Designing a small helical binder for FliJ

How does a small protein grip the side of a helical target that offers both oily and charged side chains? That is the problem posed by the flagellar protein FliJ from Halioglobus, where the site mixes leucines and aromatic rings with glutamates and arginines. Nothing here is measured in a lab: every structure and every effect is a computer's prediction.

The target sequence, possibly one domain of the protein: MKTDAVNYLKDKAEQKKLSDTACFSRDRASKAHLQEQCNALHAYRNEYREKLRLALIEGSPLQLVQEYQVFIGSLDRAIEHANLSMERQERDIEQSMLNMKDSIREHASLNALCTRREERQIEEKNKRELKEMDMIVTSLYQRKQRSEL

The starting binder, 72 residues long: MSEEASSPRAAAILRIIISILGDALRRARRDDDDDDDDDAVSLAAELRVFSRFMRFFVAADEEAERRRRRRR

This is the structural model for those sequences.
């Protein structure tokens, strides 16, 4: 009686499972990309710190030194923003992972329910078919007793 | 736009800065909240600094090339 409703709920849970799994995968990819960008910023910052050191040793004009200092400061602030974004991304990954695990469990539970209901329906169908066969055999036996030969 | 220049280093740095600070600006704008208005102004100022720095490096490269030509 409720087979269509249970199948509908299972199908909805499967769609949510697929969506949550895609969300988790996307969040992981976003973190990997952000990590690459953060690593590149650190490498550039170290490179320009070395250029500043060499400029000071070589007695470069004060204006050039000041421009390196301003740029290195801006790289530091960009790195700070990248770190904050990384922290948020890690929280998003944790949440999307929990969502994915929950939707996987929900789908598995409904799938198991659907399977048990299908097995019961098959068993009931088999019982009805056996009962119908018994009725046919009984009818043939009774007809044979009445009309010999 | 810097893409017409064949300065791979400047383009790579700028692309990363735009990505990171742009995400921060979009986040502040999405909130439409008075808590982070100063952050949005500060982020715009940071982009202005990077734009000036890019122009400074182009000028420095041109000056170094002029010095090499004069010594010849």
């Amino acid at each position: 009686m409720k087979t269509d409703a249970v199948n509908y709920l299972k199908d909805k849970a499967e769609q949510k499972k697929l969506s949550d799994t895609a969300c988790f995968s996307r969040d992981r990819a976003s973190k990997a990309h952000l990590q690459e960008q953060c690593n590149a910023l650190h490498a550039y910052r170290n490179e320009y710190r070395e250029k500043l050191r060499l400029a000071l040793i070589e007695g470069s004009p004060l204006q050039l030194v000041q421009e390196y200092q301003v740029f290195i400061g801006s790289l530091d602030r960009a790195i700070e923003h990248a770190n904050l974004s990384m922290e948020r991304q890690e929280r998003d990954i944790e949440q999307s992972m929990l969502n994915m695990k929950d939707s996987i469990r929900e789908h598995a539970s409904l799938n198991a329910l659907c399977t048990r209901r299908e097995e019961r329906q098959i068993e009931e169908k088999n019982k009805r078919e056996l009962k119908e066969m018994d009725m046919i055999v009984t009818s043939l036996y009774q007809r044979k007793q009445r009309s010999e030969l | 736009m810097s893409e017409e220049a064949s300065s791979p280093r400047a383009a790579a740095i700028l692309r990363i800065i735009i990505s990171i600070l742009g995400d921060a600006l979009r986040r502040a704008r999405r909130d439409d909240d008075d808590d982070d208005d100063d952050d949005a102004v500060s982020l715009a100022a940071e982009l202005r600094v990077f734009s000036r720095f890019m122009r400074f490096f182009v000028a420095a490269d041109e000056e170094a090339e002029r010095r090499r030509r004069r010594r010849r």

The binder meets the target with two helices. Each step mutates the reference, meaning the best design so far, and is judged against it.

Does I13Q strengthen binding? I13, on the binder's first helix, rests against the target's Y44. No, predicted binding weakens. The model cannot place the variant with confidence, but a polar amide may be a poor substitute for isoleucine in this starting arrangement.

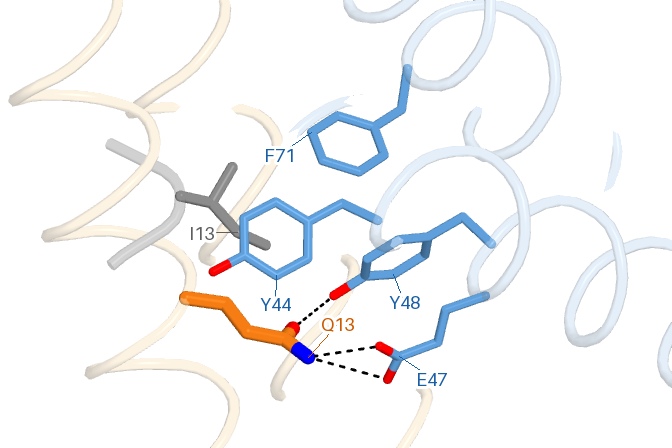
I13Q near the target's Y44, E47 and Y48, with the old side chain gray, the new one orange and target residues blue. In every panel, a dashed line is a polar contact in that particular model; the text follows the consensus of the predictions, so the two can differ.

Would the binder do better or worse after R9Y+F50D+F56I? R9 touches the target's Y44 and forms a salt bridge with its E47. On the second helix, F50 lies against the target's F71, S74 and L75, and F56 against its L64. Worse, by prediction, with no reliable placement. Losing a charge pair and putting aspartate against an oily patch are both plausible causes.

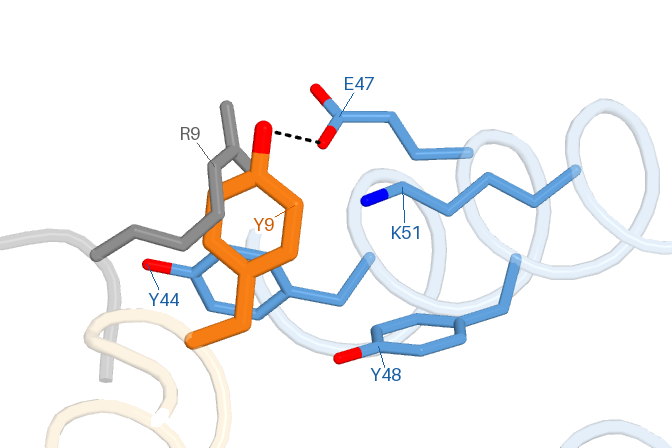
R9Y beside the target's Y44, E47, Y48 and K51.

Is I20Q+F50Q+F56E an improvement? I20 nestles among the target's L41, H81 and A82, while F50 and F56 cover its F71 and L64. No, it is a predicted setback, and the binding arrangement is uncertain. Three nonpolar contacts turn polar together, probably reducing the reward for shedding water.

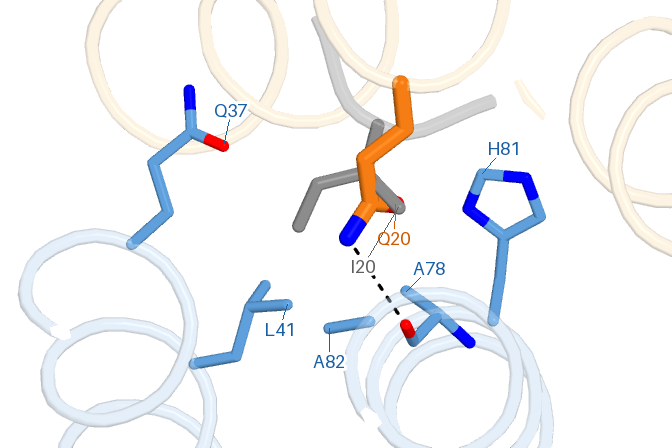
I20Q among the target's L41, A78, H81 and A82.

Should we worry that A12V+R52M might wreck binding? A12 only grazes the target's Y44, but R52 forms a salt bridge with its E67. No, predicted binding seems undisturbed. Neither new residue keeps a lasting contact, though the binder's I13 gains one with the target's A40. The bridge looks dispensable, perhaps because water already satisfies such charges well.

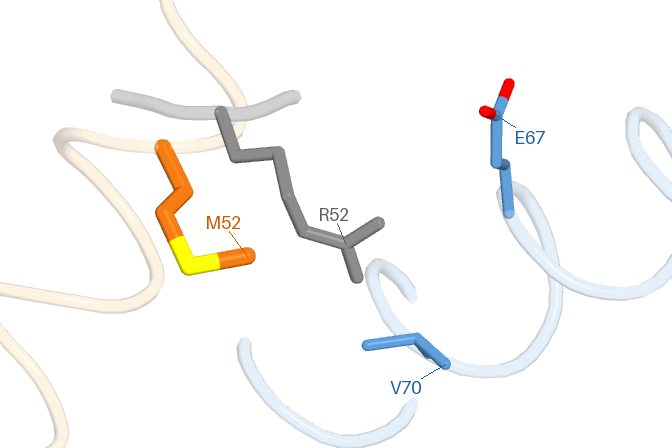
R52M near the target's E67 and V70.

Does the F56Y variant bind more tightly? The phenylalanine it replaces leans on the target's L64. No, it is expected to bind about as tightly. The tyrosine has no steady partner, suggesting that this contact contributes little to the starting design.

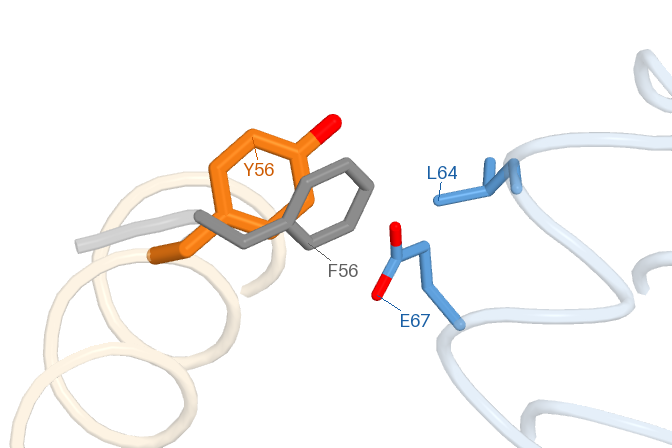
F56Y beside the target's L64 and E67.

Would I13Y+E46H+F57L mature affinity? I13 meets the target's Y44, E46 pairs with its R77, and F57 sits among its Y48, Y68 and F71. No, computed affinity erodes, and no trustworthy complex emerges. Crowding at position 13, a lost salt bridge or a missing ring could each be responsible.

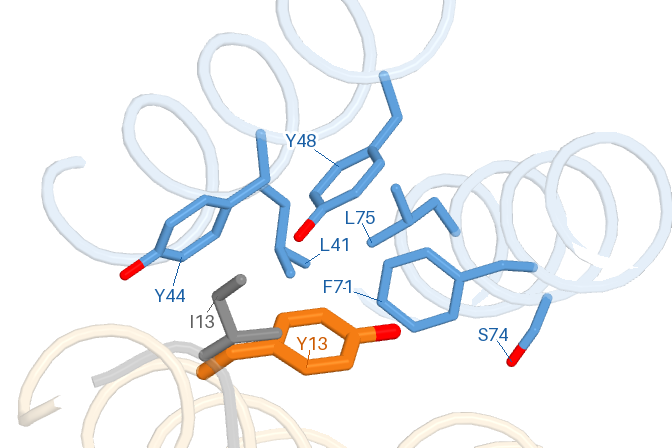
I13Y among the target's L41, Y44, Y48 and F71.

Does A45R strengthen the interaction? A45, on the binder's second helix, has no regular contact with the target. No, modelled binding stays about the same. The arginine finds no partner either, and the starting design remains the reference.

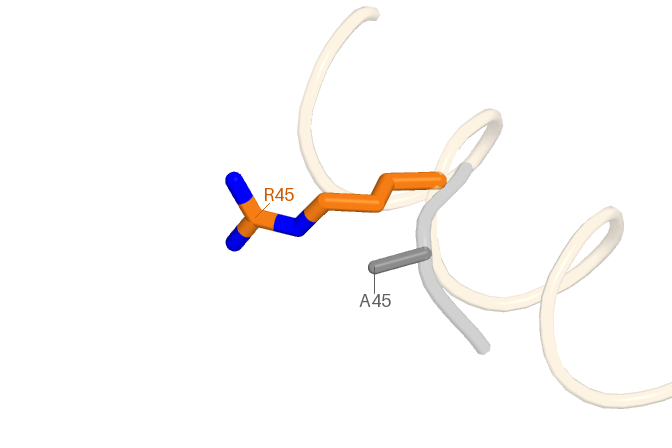
A45R, with no target residue close enough to draw.

Is binding better or worse after I13Q+L43I? I13 rests on the target's Y44, and L43, on the second helix, just brushes its H81. Far better, the model predicts, and both mutations carry forward. The binder shifts: I43 settles against the target's H81, and Q13 keeps Y44 while hydrogen bonding to E47 and Y48. The binder's L14 gains the target's F71, and its I16 and I17 gain Y44, although I16 leaves L41 and I20 leaves H81 and A82. Since I13Q alone does harm, L43I makes the difference in that background, perhaps by favoring a position that suits glutamine. Whether L43I would suffice alone is untested.

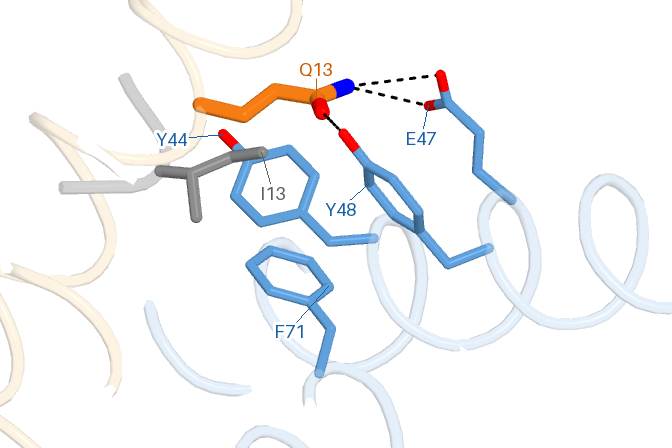
I13Q beside the target's Y44, E47, Y48 and F71.

Does R27H+F53G+A64K improve on the new reference? R27, on the first helix, lies near the target's like-charged R88. F53 covers the target's E67, V70 and F71, and the binder's A64 has no steady partner. Yes, it is a predicted improvement, and all three are kept. H27 lies against the target's R88, G53 scarcely reaches F71, and K64 stays free. Another shift brings the binder's I16 to the target's Q37 and L41 and returns I20 to H81, while Q13 loses its hydrogen bonds and L14 its contact. Relief of charge repulsion is a reasonable guess, though no mutation is isolated.

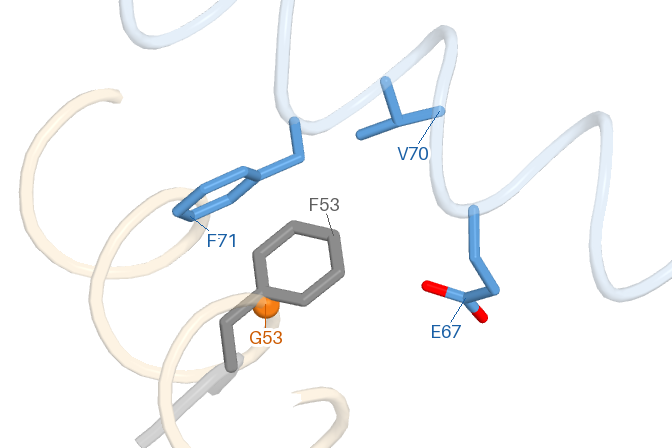
F53G beside the target's E67, V70 and F71.

Is there reason to fear E46S+F56L+F57Y? E46 now rests on the target's R77 and hydrogen bonds to its H81. F56 touches the target's L64 and E67, and F57 its Y48, E67, Y68 and F71. Yes, binding is predicted to worsen greatly, leaving no dependable placement. Serine may be too short for glutamate's partners, and a hydroxyl at 57 may not fit among the rings.

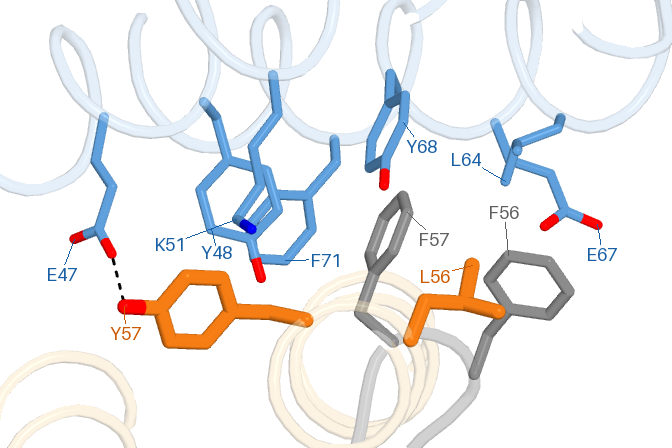
F57Y and F56L near the target's Y48, L64, E67, Y68 and F71.

Does A60R give a tighter grip? A60, farther along the second helix, makes no lasting target contact. Yes, the computed grip is tighter, and R60 joins the reference. It lies against the target's L64, so the gain probably comes from arginine's long carbon chain reaching a surface that alanine cannot.

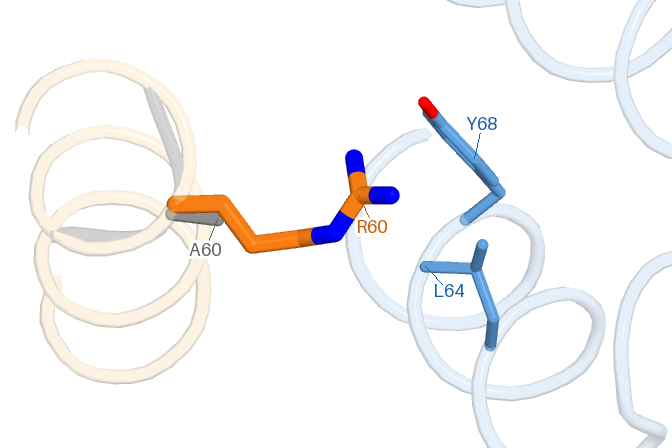
A60R near the target's L64 and Y68.

Would R9Q+I20L count as affinity maturation? R9 bridges to the target's E47, and I20 contacts its L41, H81 and A82. No, predicted affinity falls. Q9 merely skims the target's Y44 and E47, and L20 keeps L41 and A82 but loses H81. The binder's D23 also loses a hydrogen bond to the target's S85 and a salt bridge to its R88. Both the missing charge and the changed branching may matter.

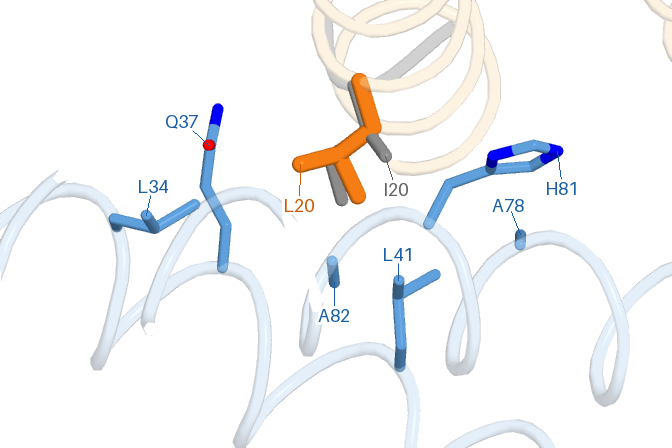
I20L among the target's L41, A78, H81 and A82.

Does L21F+F50Y+M54H strengthen binding? L21 touches the target's H81, F50 its F71 and L75, and M54 its Y44 and F71. Yes, predicted binding strengthens, and this becomes the reference. F21 spans the target's A78 and H81, and Y50 adds S74 to its partners, while H54 hardly meets F71. The binder's R9 also lies closer against the target's E47. Broader ring contact may explain the gain, though the credit cannot be divided.

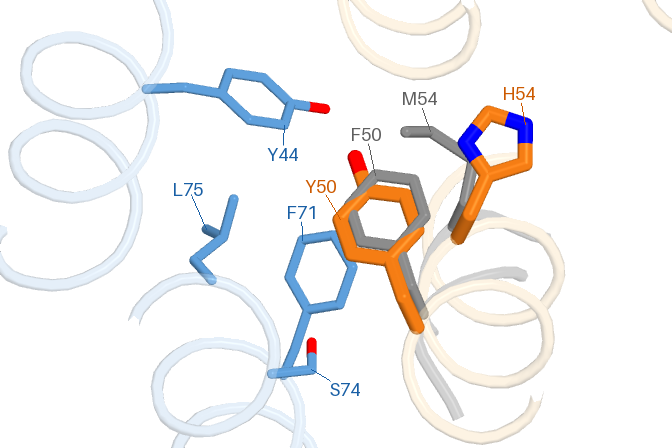
F50Y and M54H near the target's Y44, F71, S74 and L75.

Would D36A+R68E make things better or worse? The binder's D36, in the connecting loop, and R68, late in the second helix, both lack steady target partners. Neither: predicted binding is similar. The replacements also stay clear, so these charges seem unimportant to recognition.

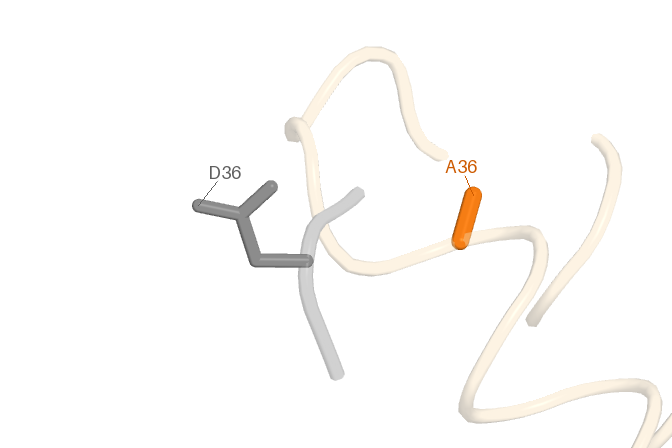
D36A, with the old binder laid onto the new pose and no target residue close enough to draw.

Is S51E an advance? S51 neighbors the binder's Y50 but does not itself engage the target. No, the prediction puts it on par. The glutamate likewise makes no steady contact, which likely leaves its charge to the water.

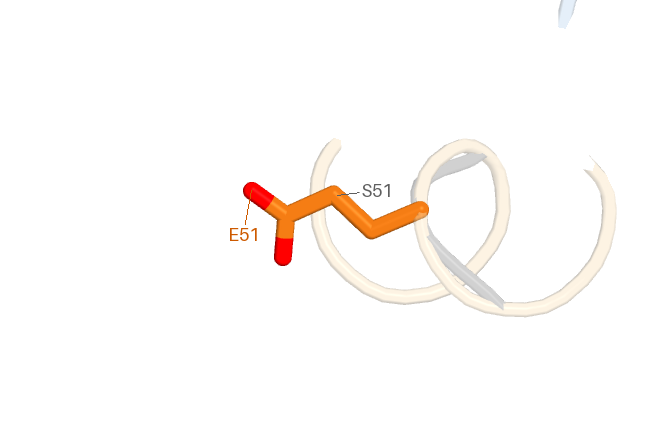
S51E, with no target residue near enough to show.

Might I16T+I17A+I20V damage binding? On the first helix, I16 meets the target's Q37 and L41, I17 its L41, and I20 its H81 and A82. Yes, a large loss is predicted, and the model cannot settle on a complex. All three side chains shrink, probably stripping away much of this helix's nonpolar contact.

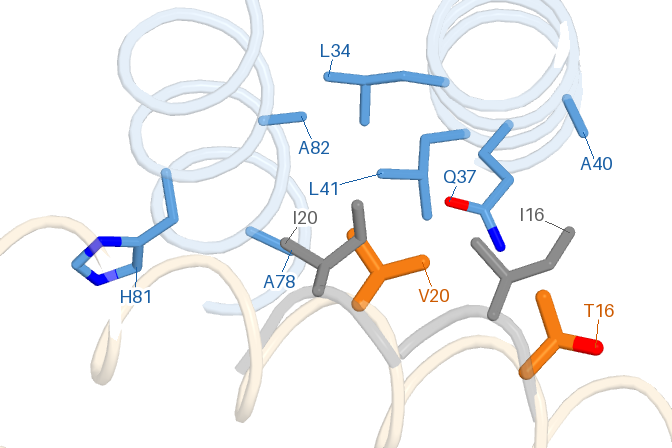
I20V and I16T near the target's Q37, L41, H81 and A82, with the variant laid onto the earlier design's pose.

Does the D37P variant hold on more tightly? The binder's D37 is a loop residue without a steady target contact. No, its expected hold is about equal. Proline stays away from the target too, and the loop apparently tolerates its stiffness. The binder's R9 lies less closely against the target's E47, at no evident cost.

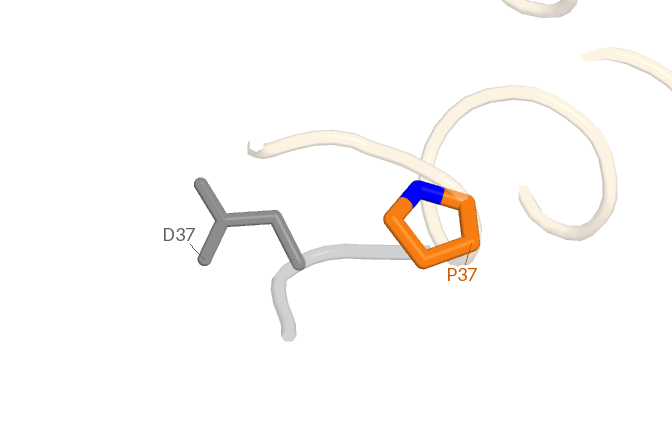
D37P, with the old binder laid onto the new pose and no target residue within drawing range.

Is R29Q an affinity-maturing mutation? R29 sits on the first helix with no regular target partner. No, computed affinity stays flat. Glutamine finds none either, and the same loosening at the binder's R9 again seems harmless.

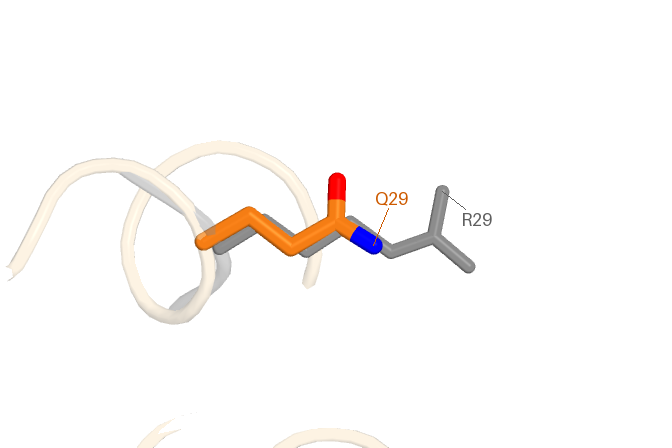
R29Q, with no target residue nearby to draw.

Does H27F+F57Y strengthen the binder's hold? H27 lies against the target's R88, and F57 among its Y48, E67, Y68 and F71. No, predicted binding is far weaker, with no convincing placement. Both variants carrying F57Y fare very badly, which casts suspicion on the hydroxyl, although it is never tried alone and H27F may contribute.

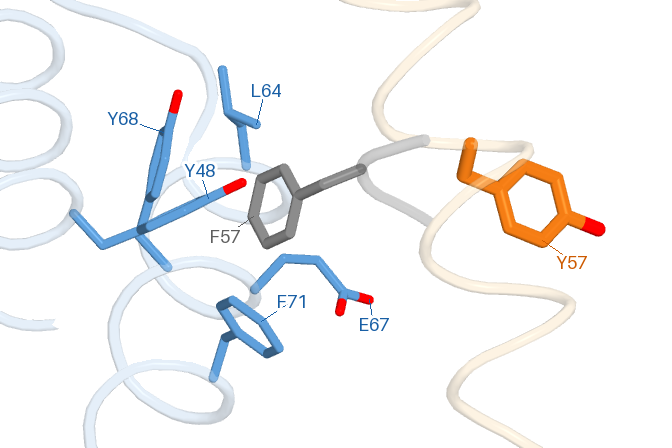
F57Y among the target's Y48, E67, Y68 and F71, with the variant laid onto the earlier design's pose.

The best design therefore carries I13Q+L21F+R27H+L43I+F50Y+F53G+M54H+A60R+A64K. It is predicted to bind far better than the start, with a confidently modelled interface.

Its sequence: MSEEASSPRAAAQLRIIISIFGDALRHARRDDDDDDDDDAVSIAAELRVYSRGHRFFVARDEEKERRRRRRR

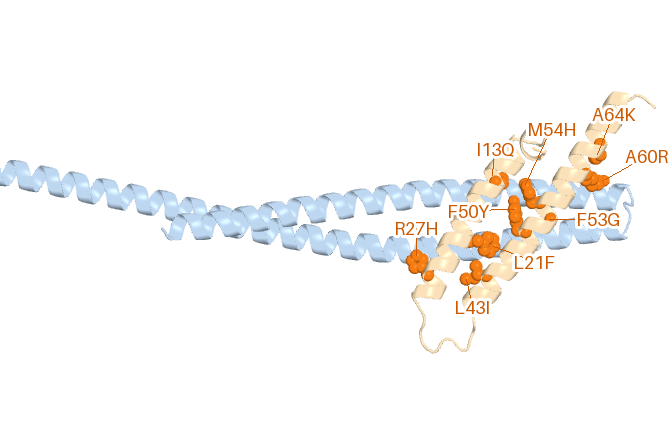
The whole final complex, with the target pale blue, the binder pale orange and side chains that differ from the start as orange spheres.

So what does this target want? The predictions favor full-sized nonpolar side chains along its L41, A78, H81 and A82, supplied by the binder's I16, I17, I20, F21 and I43. They favor rings against its F71: tyrosine or phenylalanine at binder position 50, and phenylalanine at 57, which also meets the target's Y48 and Y68. A long side chain at 60 helps by reaching the target's L64. Glutamine at 13, against the target's Y44, is favored only in designs that also have I43.

Around this core, the favored design pairs the binder's R9 with the target's E47, D23 with S85 and R88, and E46 with R77 and H81, and sets histidine rather than arginine beside R88. The predictions argue against shrinking the isoleucine cluster, placing aspartate or glutamine at 50, or replacing F57, though each warning rests on combined mutations. Changes that never reach the target, in the loop or on the helices, offer little predicted gain on their own.